Engineer: How does a nanobody hold on to a largely helical surface where acids and lysines mingle with tyrosine and leucine? A side chain that suits one neighbor may repel the next. The target is a LysR family transcriptional regulator from Treponema phagedenis, possibly just one domain.

The target sequence is: MKNKFNHYIKITLVNENKFFGPGVYDLLTLIKKEGAIKTAAQKMGLSYSKALKMIGNMEKELGSKIVDRKSGGITGGESTLTEYAEQFLENYKKFEEEVKSYSEKIFNKYF

The starting nanobody is: EVQLVESGGGLVQAGGFLRLSCELRGSTFSSFTVAWFRQAPGKEREFVAGMNSSSSTTEFVKGRFTISRDNAKSTVYLQMSSLKPEDTAIYFCARSLLMRIPTEPDLYGYWGRGTQVTVSS

Computed backbone of the complex, before any changes:
Amino acid sequence: MKNKFNHYIKITLVNENKFFGPGVYDLLTLIKKEGAIKTAAQKMGLSYSKALKMIGNMEKELGSKIVDRKSGGITGGESTLTEYAEQFLENYKKFEEEVKSYSEKIFNKYF
Amino acid sequence: EVQLVESGGGLVQAGGFLRLSCELRGSTFSSFTVAWFRQAPGKEREFVAGMNSSSSTTEFVKGRFTISRDNAKSTVYLQMSSLKPEDTAIYFCARSLLMRIPTEPDLYGYWGRGTQVTVSS
């Protein structure tokens, strides 16, 4: 970068309300890795109730299940991402990568 | 496929400086968090410095090491100064699974092979 400044893009997905961005991406990625909502929330410095609200909001806005709690974990025991959620994460990552790549090109065109 | 390639390691006298480079290949560099870790013989990997796509940085080594990035070259740098023998380690570049800057090695999904830094007294 040769200019005094650069640019920053944060991509937030919206239906009726905002429901997905970098924070939700990180939470779901950690749920997939850790297998538990509570553990994932802890590693992000979020309360369990905040993590549930984020997941619930995404499910509400999309009308689709995002986290499946098959093992009956009462306090956030075992949890997995649905197949829909995994594909959603993959698509968001690709979208974000393409947008940021293009925005860097455009930024350099004007600045 | 994501690849990380470190370079710039070597032997240096105490008090000296080195600049390590980490080239990212296979995906958009600016969209994810990159960090440097180090591992001395017999020790666990230790977070050194990290940087996310918003140019936020986190440093662990008393301001002697500075992380920076060149998005045009898809490269992250670690500028090391006032080197001490205890800085001797293999230095790894890693890409986070998350968009924030974690300090835990197991939250990084892609690792380079490492570059040796040896600081002699």

Analyst: Nothing here is measured; a model predicts every structure and every effect on binding. Numbering runs sequentially along each chain, not by an antibody scheme. Edited residues are always the binder's, and the partners they touch are the target's.

Engineer: The first step is R100A, in CDR3. What does it do?

Analyst: R100 has no known partners, because the starting design cannot be placed reliably. The edit improves predicted binding and gives us the current lead. A100 hydrogen-bonds through its backbone to D26. That bond needs no particular side chain, so the benefit may come from shedding arginine's bulk or charge.

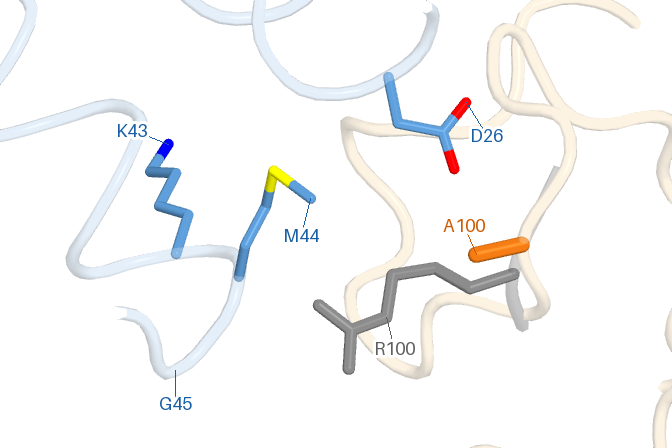
R100A near target D26, K43, M44 and G45, with the old side chain gray, the new one orange and target residues blue. In every panel, a dashed line is a polar contact in that particular model; the text follows the consensus of the predictions, so the two can differ.

Engineer: What about M99F with D106W, both in CDR3?

Analyst: M99 rests against P22, Y25, Y92 and E96, and its backbone bonds to D26. D106 forms a salt bridge with K43 but lies near the like-charged E34. Predicted binding is sharply reduced, with no dependable pose, so both edits are dropped. Either ring might fit poorly, and the lost bridge could also matter.

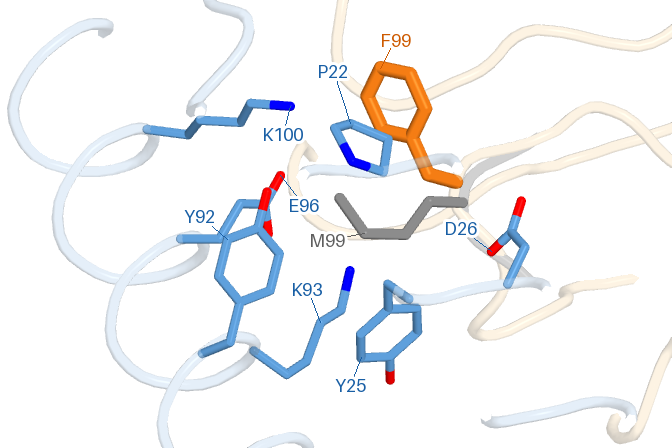
M99F overlaid on the earlier pose, among target P22, Y25, D26, Y92, K93, E96 and K100.

Engineer: And S31A in CDR1, together with D106Q?

Analyst: S31 leans on E97 and makes a backbone hydrogen bond to K93, while D106 has its bridge to K43. The pair ranks far worse and is set aside. Its placement is uncertain, so neither edit can be singled out.

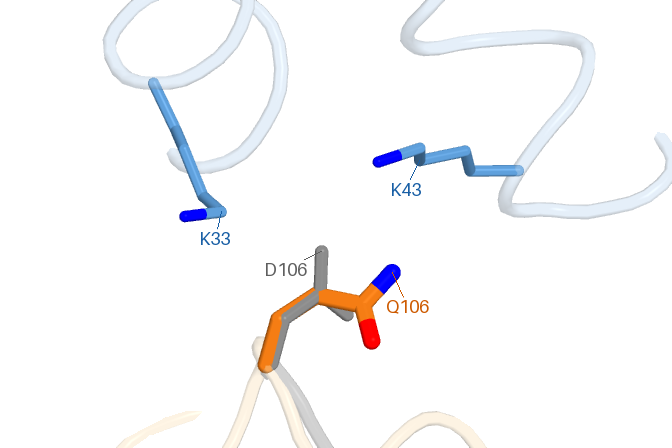
D106Q overlaid on the earlier pose, beside target K33 and K43.

Engineer: How does L97H fare in CDR3?

Analyst: L97 only grazes Y25 and T29. Predicted binding is greatly reduced and the pose becomes unreliable, so leucine stays. Such light contacts don't explain the loss; perhaps leucine supports the loop's shape in a way polar histidine cannot.

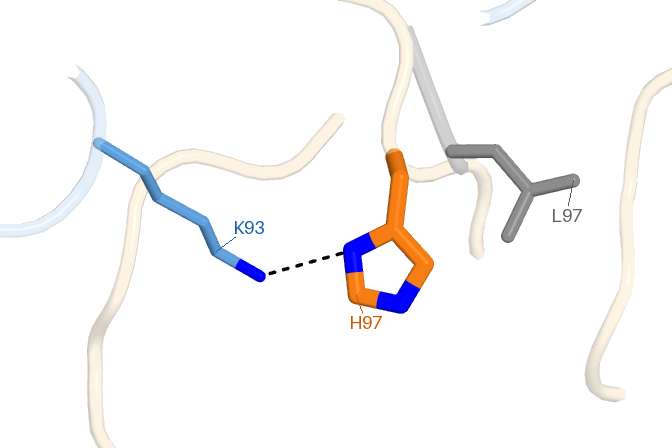
L97H shown with target K93.

Engineer: Further along that loop, what of L107T?

Analyst: L107 just brushes L30. Threonine ranks far worse, with no settled placement, and is not kept. A shorter, more polar side chain may lose a hydrophobic contact or loosen the loop, though the contacts alone say little.

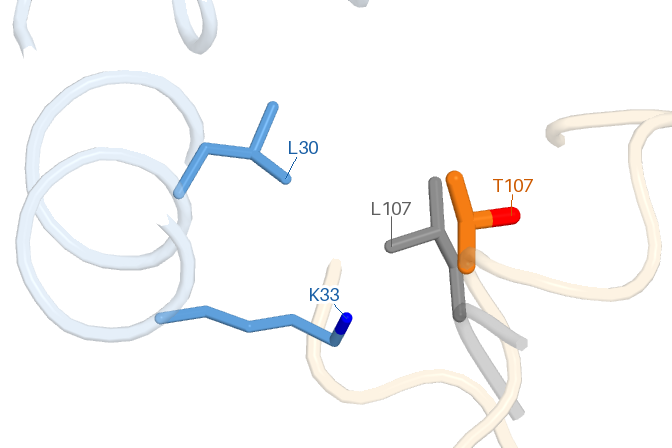
L107T beside target L30 and K33.

Engineer: Suppose S53G in CDR2 comes with M99I?

Analyst: S53 hydrogen-bonds to E96 and K100 and lies against the latter; M99 sits among P22, Y25, Y92 and E96. This step ranks far worse and is discarded. No trustworthy pose emerges. Glycine removes the bonding hydroxyl and isoleucine branches close to the backbone, so either could be responsible.

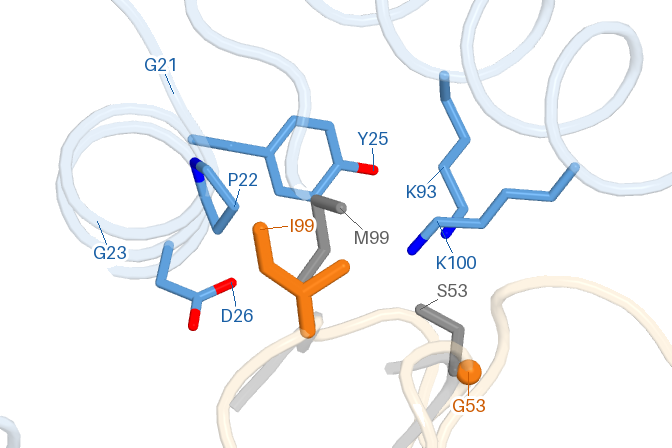
M99I and S53G overlaid on the earlier pose, with target G21, P22, G23, Y25, D26, K93 and K100.

Engineer: What happens with L98P, in CDR3?

Analyst: L98 nestles against D26, T29 and L30. With proline, predicted binding is heavily reduced and the binder's position is unresolved, so the current lead stands. Proline has less reach and restricts the backbone, which plausibly disturbs the neighboring bonds to D26.

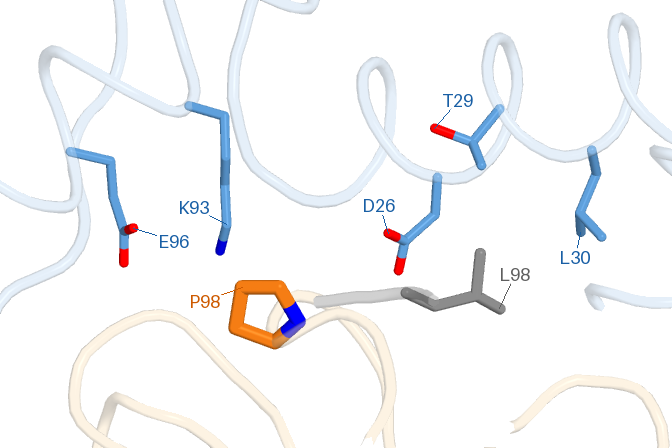
L98P overlaid on the earlier pose, near target D26, T29, L30, K93 and E96.

Engineer: How about two glutamines, M99Q and L107Q?

Analyst: M99 covers the patch around Y25 and Y92, and L107 lightly meets L30. The variant ranks far worse, lacks a credible pose and is left behind. Both edits put a polar amide against nonpolar surface, which may be the cost, but their shares can't be separated.

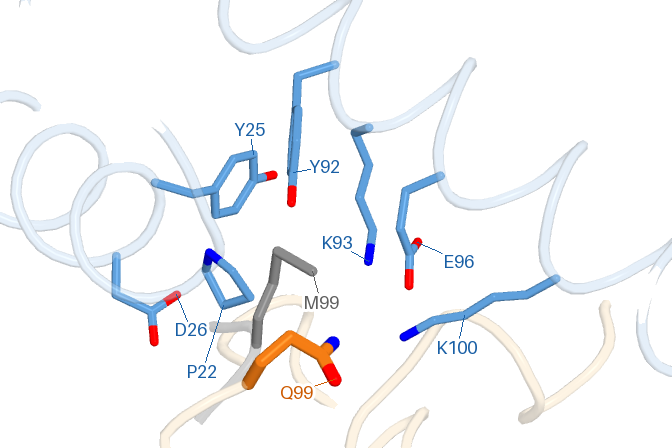
M99Q overlaid on the earlier pose, among target P22, Y25, D26, Y92, K93, E96 and K100.

Engineer: And S53N by itself?

Analyst: Serine there bonds to both E96 and K100. Predicted binding is essentially unchanged, so the current lead keeps serine. N53 retains the bond to E96 and presses against both residues, but the bond to K100 goes, as does one from binder S54 to the backbone of target I9. Added packing may offset those losses.

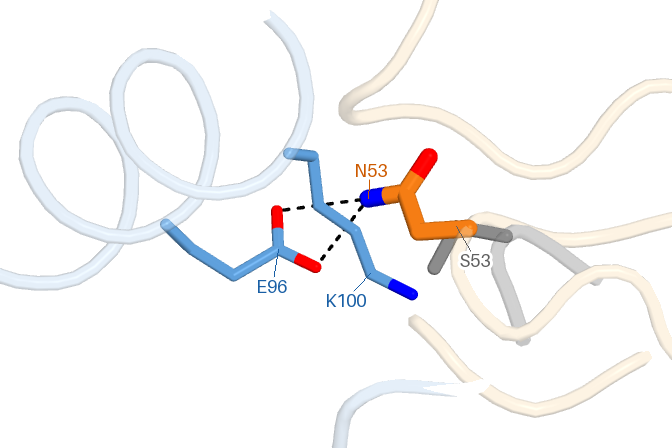
S53N beside target E96 and K100.

Engineer: What does S53D do alongside D106S?

Analyst: S53 has those bonds to E96 and K100, and D106 sits between attractive K43 and repulsive E34. Predicted binding is improved, and both edits enter the current lead. D53 forms a salt bridge with K100 and touches Y8, while S106 skims K33. Binder S54 again loses its bond to I9. The new charge pair may help, as may removing an acid near E34. Either way, the bridge from 106 to K43 is dispensable in this combination.

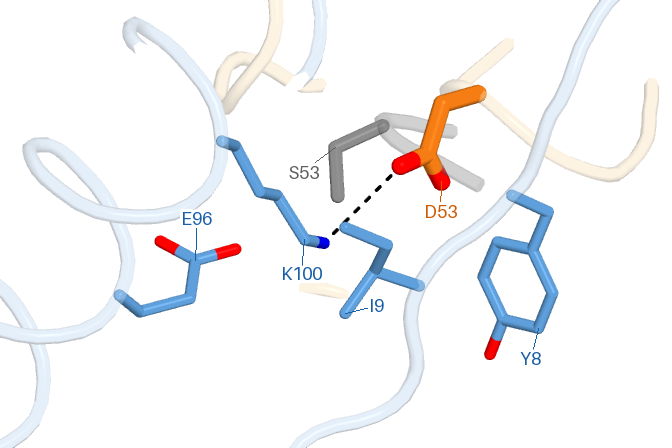
S53D with target Y8, I9, E96 and K100.

Engineer: Take M99Y with E104R in CDR3. How does that compare?

Analyst: M99 still lies on P22, Y25, Y92 and E96, and the binder's E104 has a faint contact with K43. Predicted binding is strongly reduced, no clear pose remains, and the pair is dropped. Arginine could repel K43, but this step cannot separate that from the tyrosine's effect.

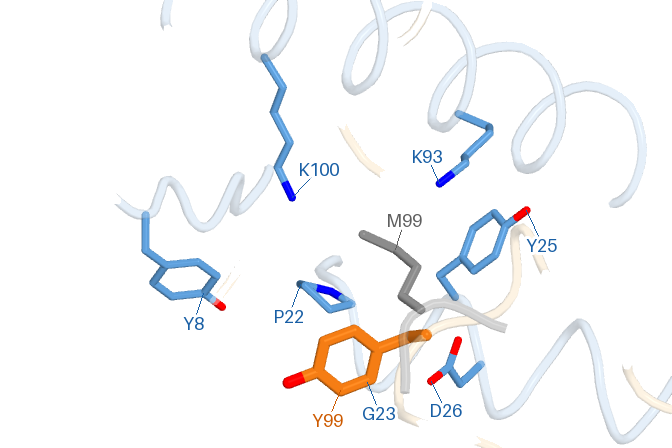
M99Y overlaid on the earlier pose, with target Y8, P22, G23, Y25, D26, K93 and K100.

Engineer: What if M99Y comes with F32Y in CDR1 and S55G in CDR2?

Analyst: M99 has the same partners, F32 rests on E97, and S55 has no lasting contact. This ranks better, and all three edits carry forward. Y99 keeps methionine's contacts, extends its packing to D26 and K93, and adds hydrogen bonds to K93 and E96. Y32 packs against K93 and E97 and bonds to E97, while G55 stays clear of the target. Tyrosine probably suits this mixed surface by offering both a ring and a hydroxyl, though no edit is isolated. In hindsight, E104R looks the likelier problem in the previous step.

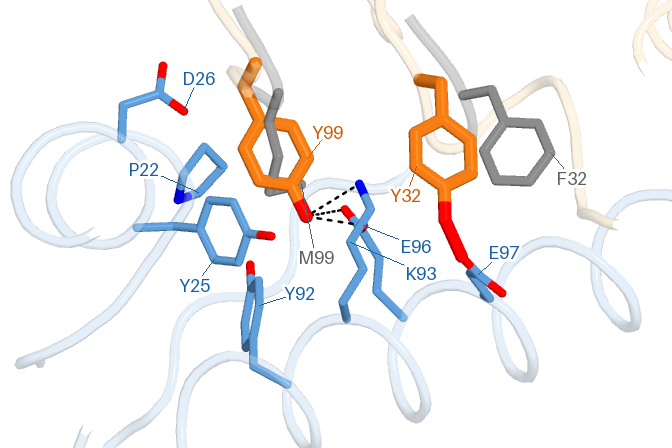
M99Y and F32Y among target P22, Y25, D26, Y92, K93, E96 and E97.

Engineer: Within CDR1, what about F29L and S31A?

Analyst: F29 has no consistent partner, and S31 now has only its backbone bond to K93. Predicted binding is improved, making this the current lead. L29 remains off the target, A31 keeps the bond and packs against E97, and binder S30 gains contact with target E104. The loop may simply sit more snugly. Since alanine is tolerated here, suspicion for the earlier S31A loss shifts toward D106Q, although the background differs.

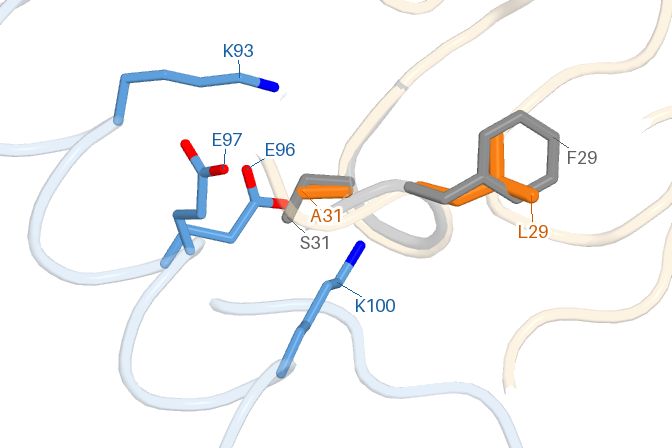
S31A and F29L with target K93, E96, E97 and K100.

Engineer: How do S27N and S30Q in CDR1 fare with D53V?

Analyst: S27 grazes E97. S30 bonds through its backbone to K100 and touches target E104. D53 contacts Y8 and bridges to K100, despite the nearby acid E96. The variant ranks worse and is not adopted. N27 gains a hydrogen bond to E97, and Q30 adds bonds to the K100 backbone and target E104. But V53 hardly reaches Y8 or K100, and binder A31 loses its packing on E97. Those losses, particularly the salt bridge, may outweigh the new bonds.

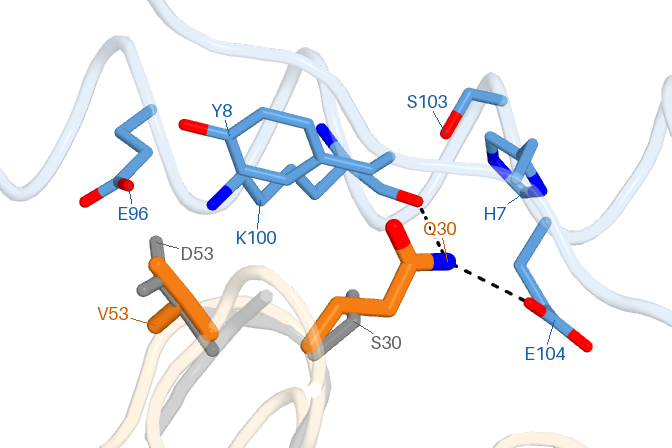
S30Q and D53V with target H7, Y8, E96, K100, S103 and E104.

Engineer: What comes of S30D, Y32D and Y99V?

Analyst: S30 meets K100 and target E104, Y32 lies on K93 and E97, and Y99 spans the patch from P22 to E96. Predicted binding is drastically reduced, with no reliable placement, so none is retained. Both rings vanish and new acids would face target glutamates; either change could account for it.

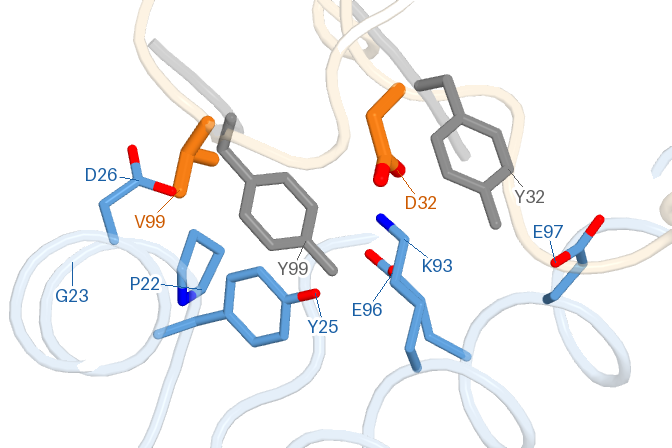
Y99V and Y32D overlaid on the earlier pose, with target P22, G23, Y25, D26, K93, E96 and E97.

Engineer: And S30W, Y32L and Y99K at the same positions?

Analyst: S30 again starts beside K100 and target E104, with both tyrosines against K93. This ranks far worse, leaves the pose undetermined and is discarded. The tyrosines' bonds are forfeited, tryptophan may crowd the interface, and lysine may repel K93. These effects can't be untangled.

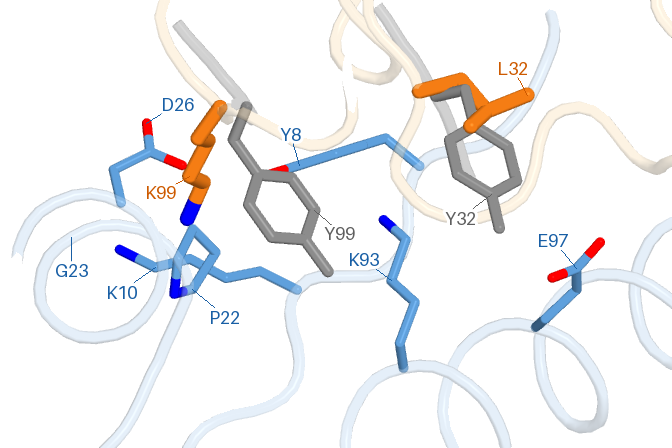
Y99K and Y32L overlaid on the earlier pose, with target Y8, K10, P22, G23, D26, K93 and E97.

Engineer: Which design is best overall?

Analyst: The one carrying F29L, S31A, F32Y, S53D, S55G, M99Y, R100A and D106S. It ranks far better than the start, and its predicted interface is confident.

Its sequence is: EVQLVESGGGLVQAGGFLRLSCELRGSTLSAYTVAWFRQAPGKEREFVAGMNDSGSTTEFVKGRFTISRDNAKSTVYLQMSSLKPEDTAIYFCARSLLYAIPTEPSLYGYWGRGTQVTVSS

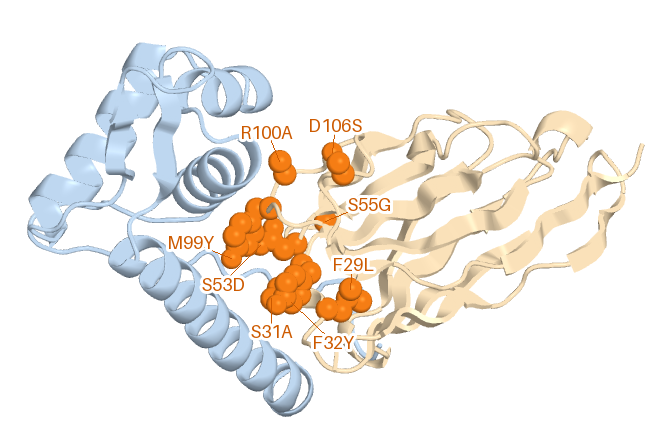
The final complex, with the target pale blue, the binder pale orange and side chains that differ from the start as orange spheres.

Engineer: So what does this target want from a binder?

Analyst: The predictions favor a CDR3 with leucines at 97, 98 and 107, the latter two against target L30. They favor tyrosine at 99, covering target P22, Y25 and Y92 while bonding to K93 and E96, and a small residue at 100, whose backbone meets target D26. Binder E104 pairs with target K43, and serine serves at 106.

In CDR1, they favor backbone bonds from binder T28, S30 and A31 to target E97, K100 and K93, respectively, with Y32 bonding to E97. In CDR2, an acid at 53 complements target K100.

They disfavor arginine at binder 100, histidine at 97, proline at 98 and threonine at 107. More tentatively, since these edits came in groups, avoid a positive charge at binder 104, valine at 53 and replacing the tyrosines at 32 and 99.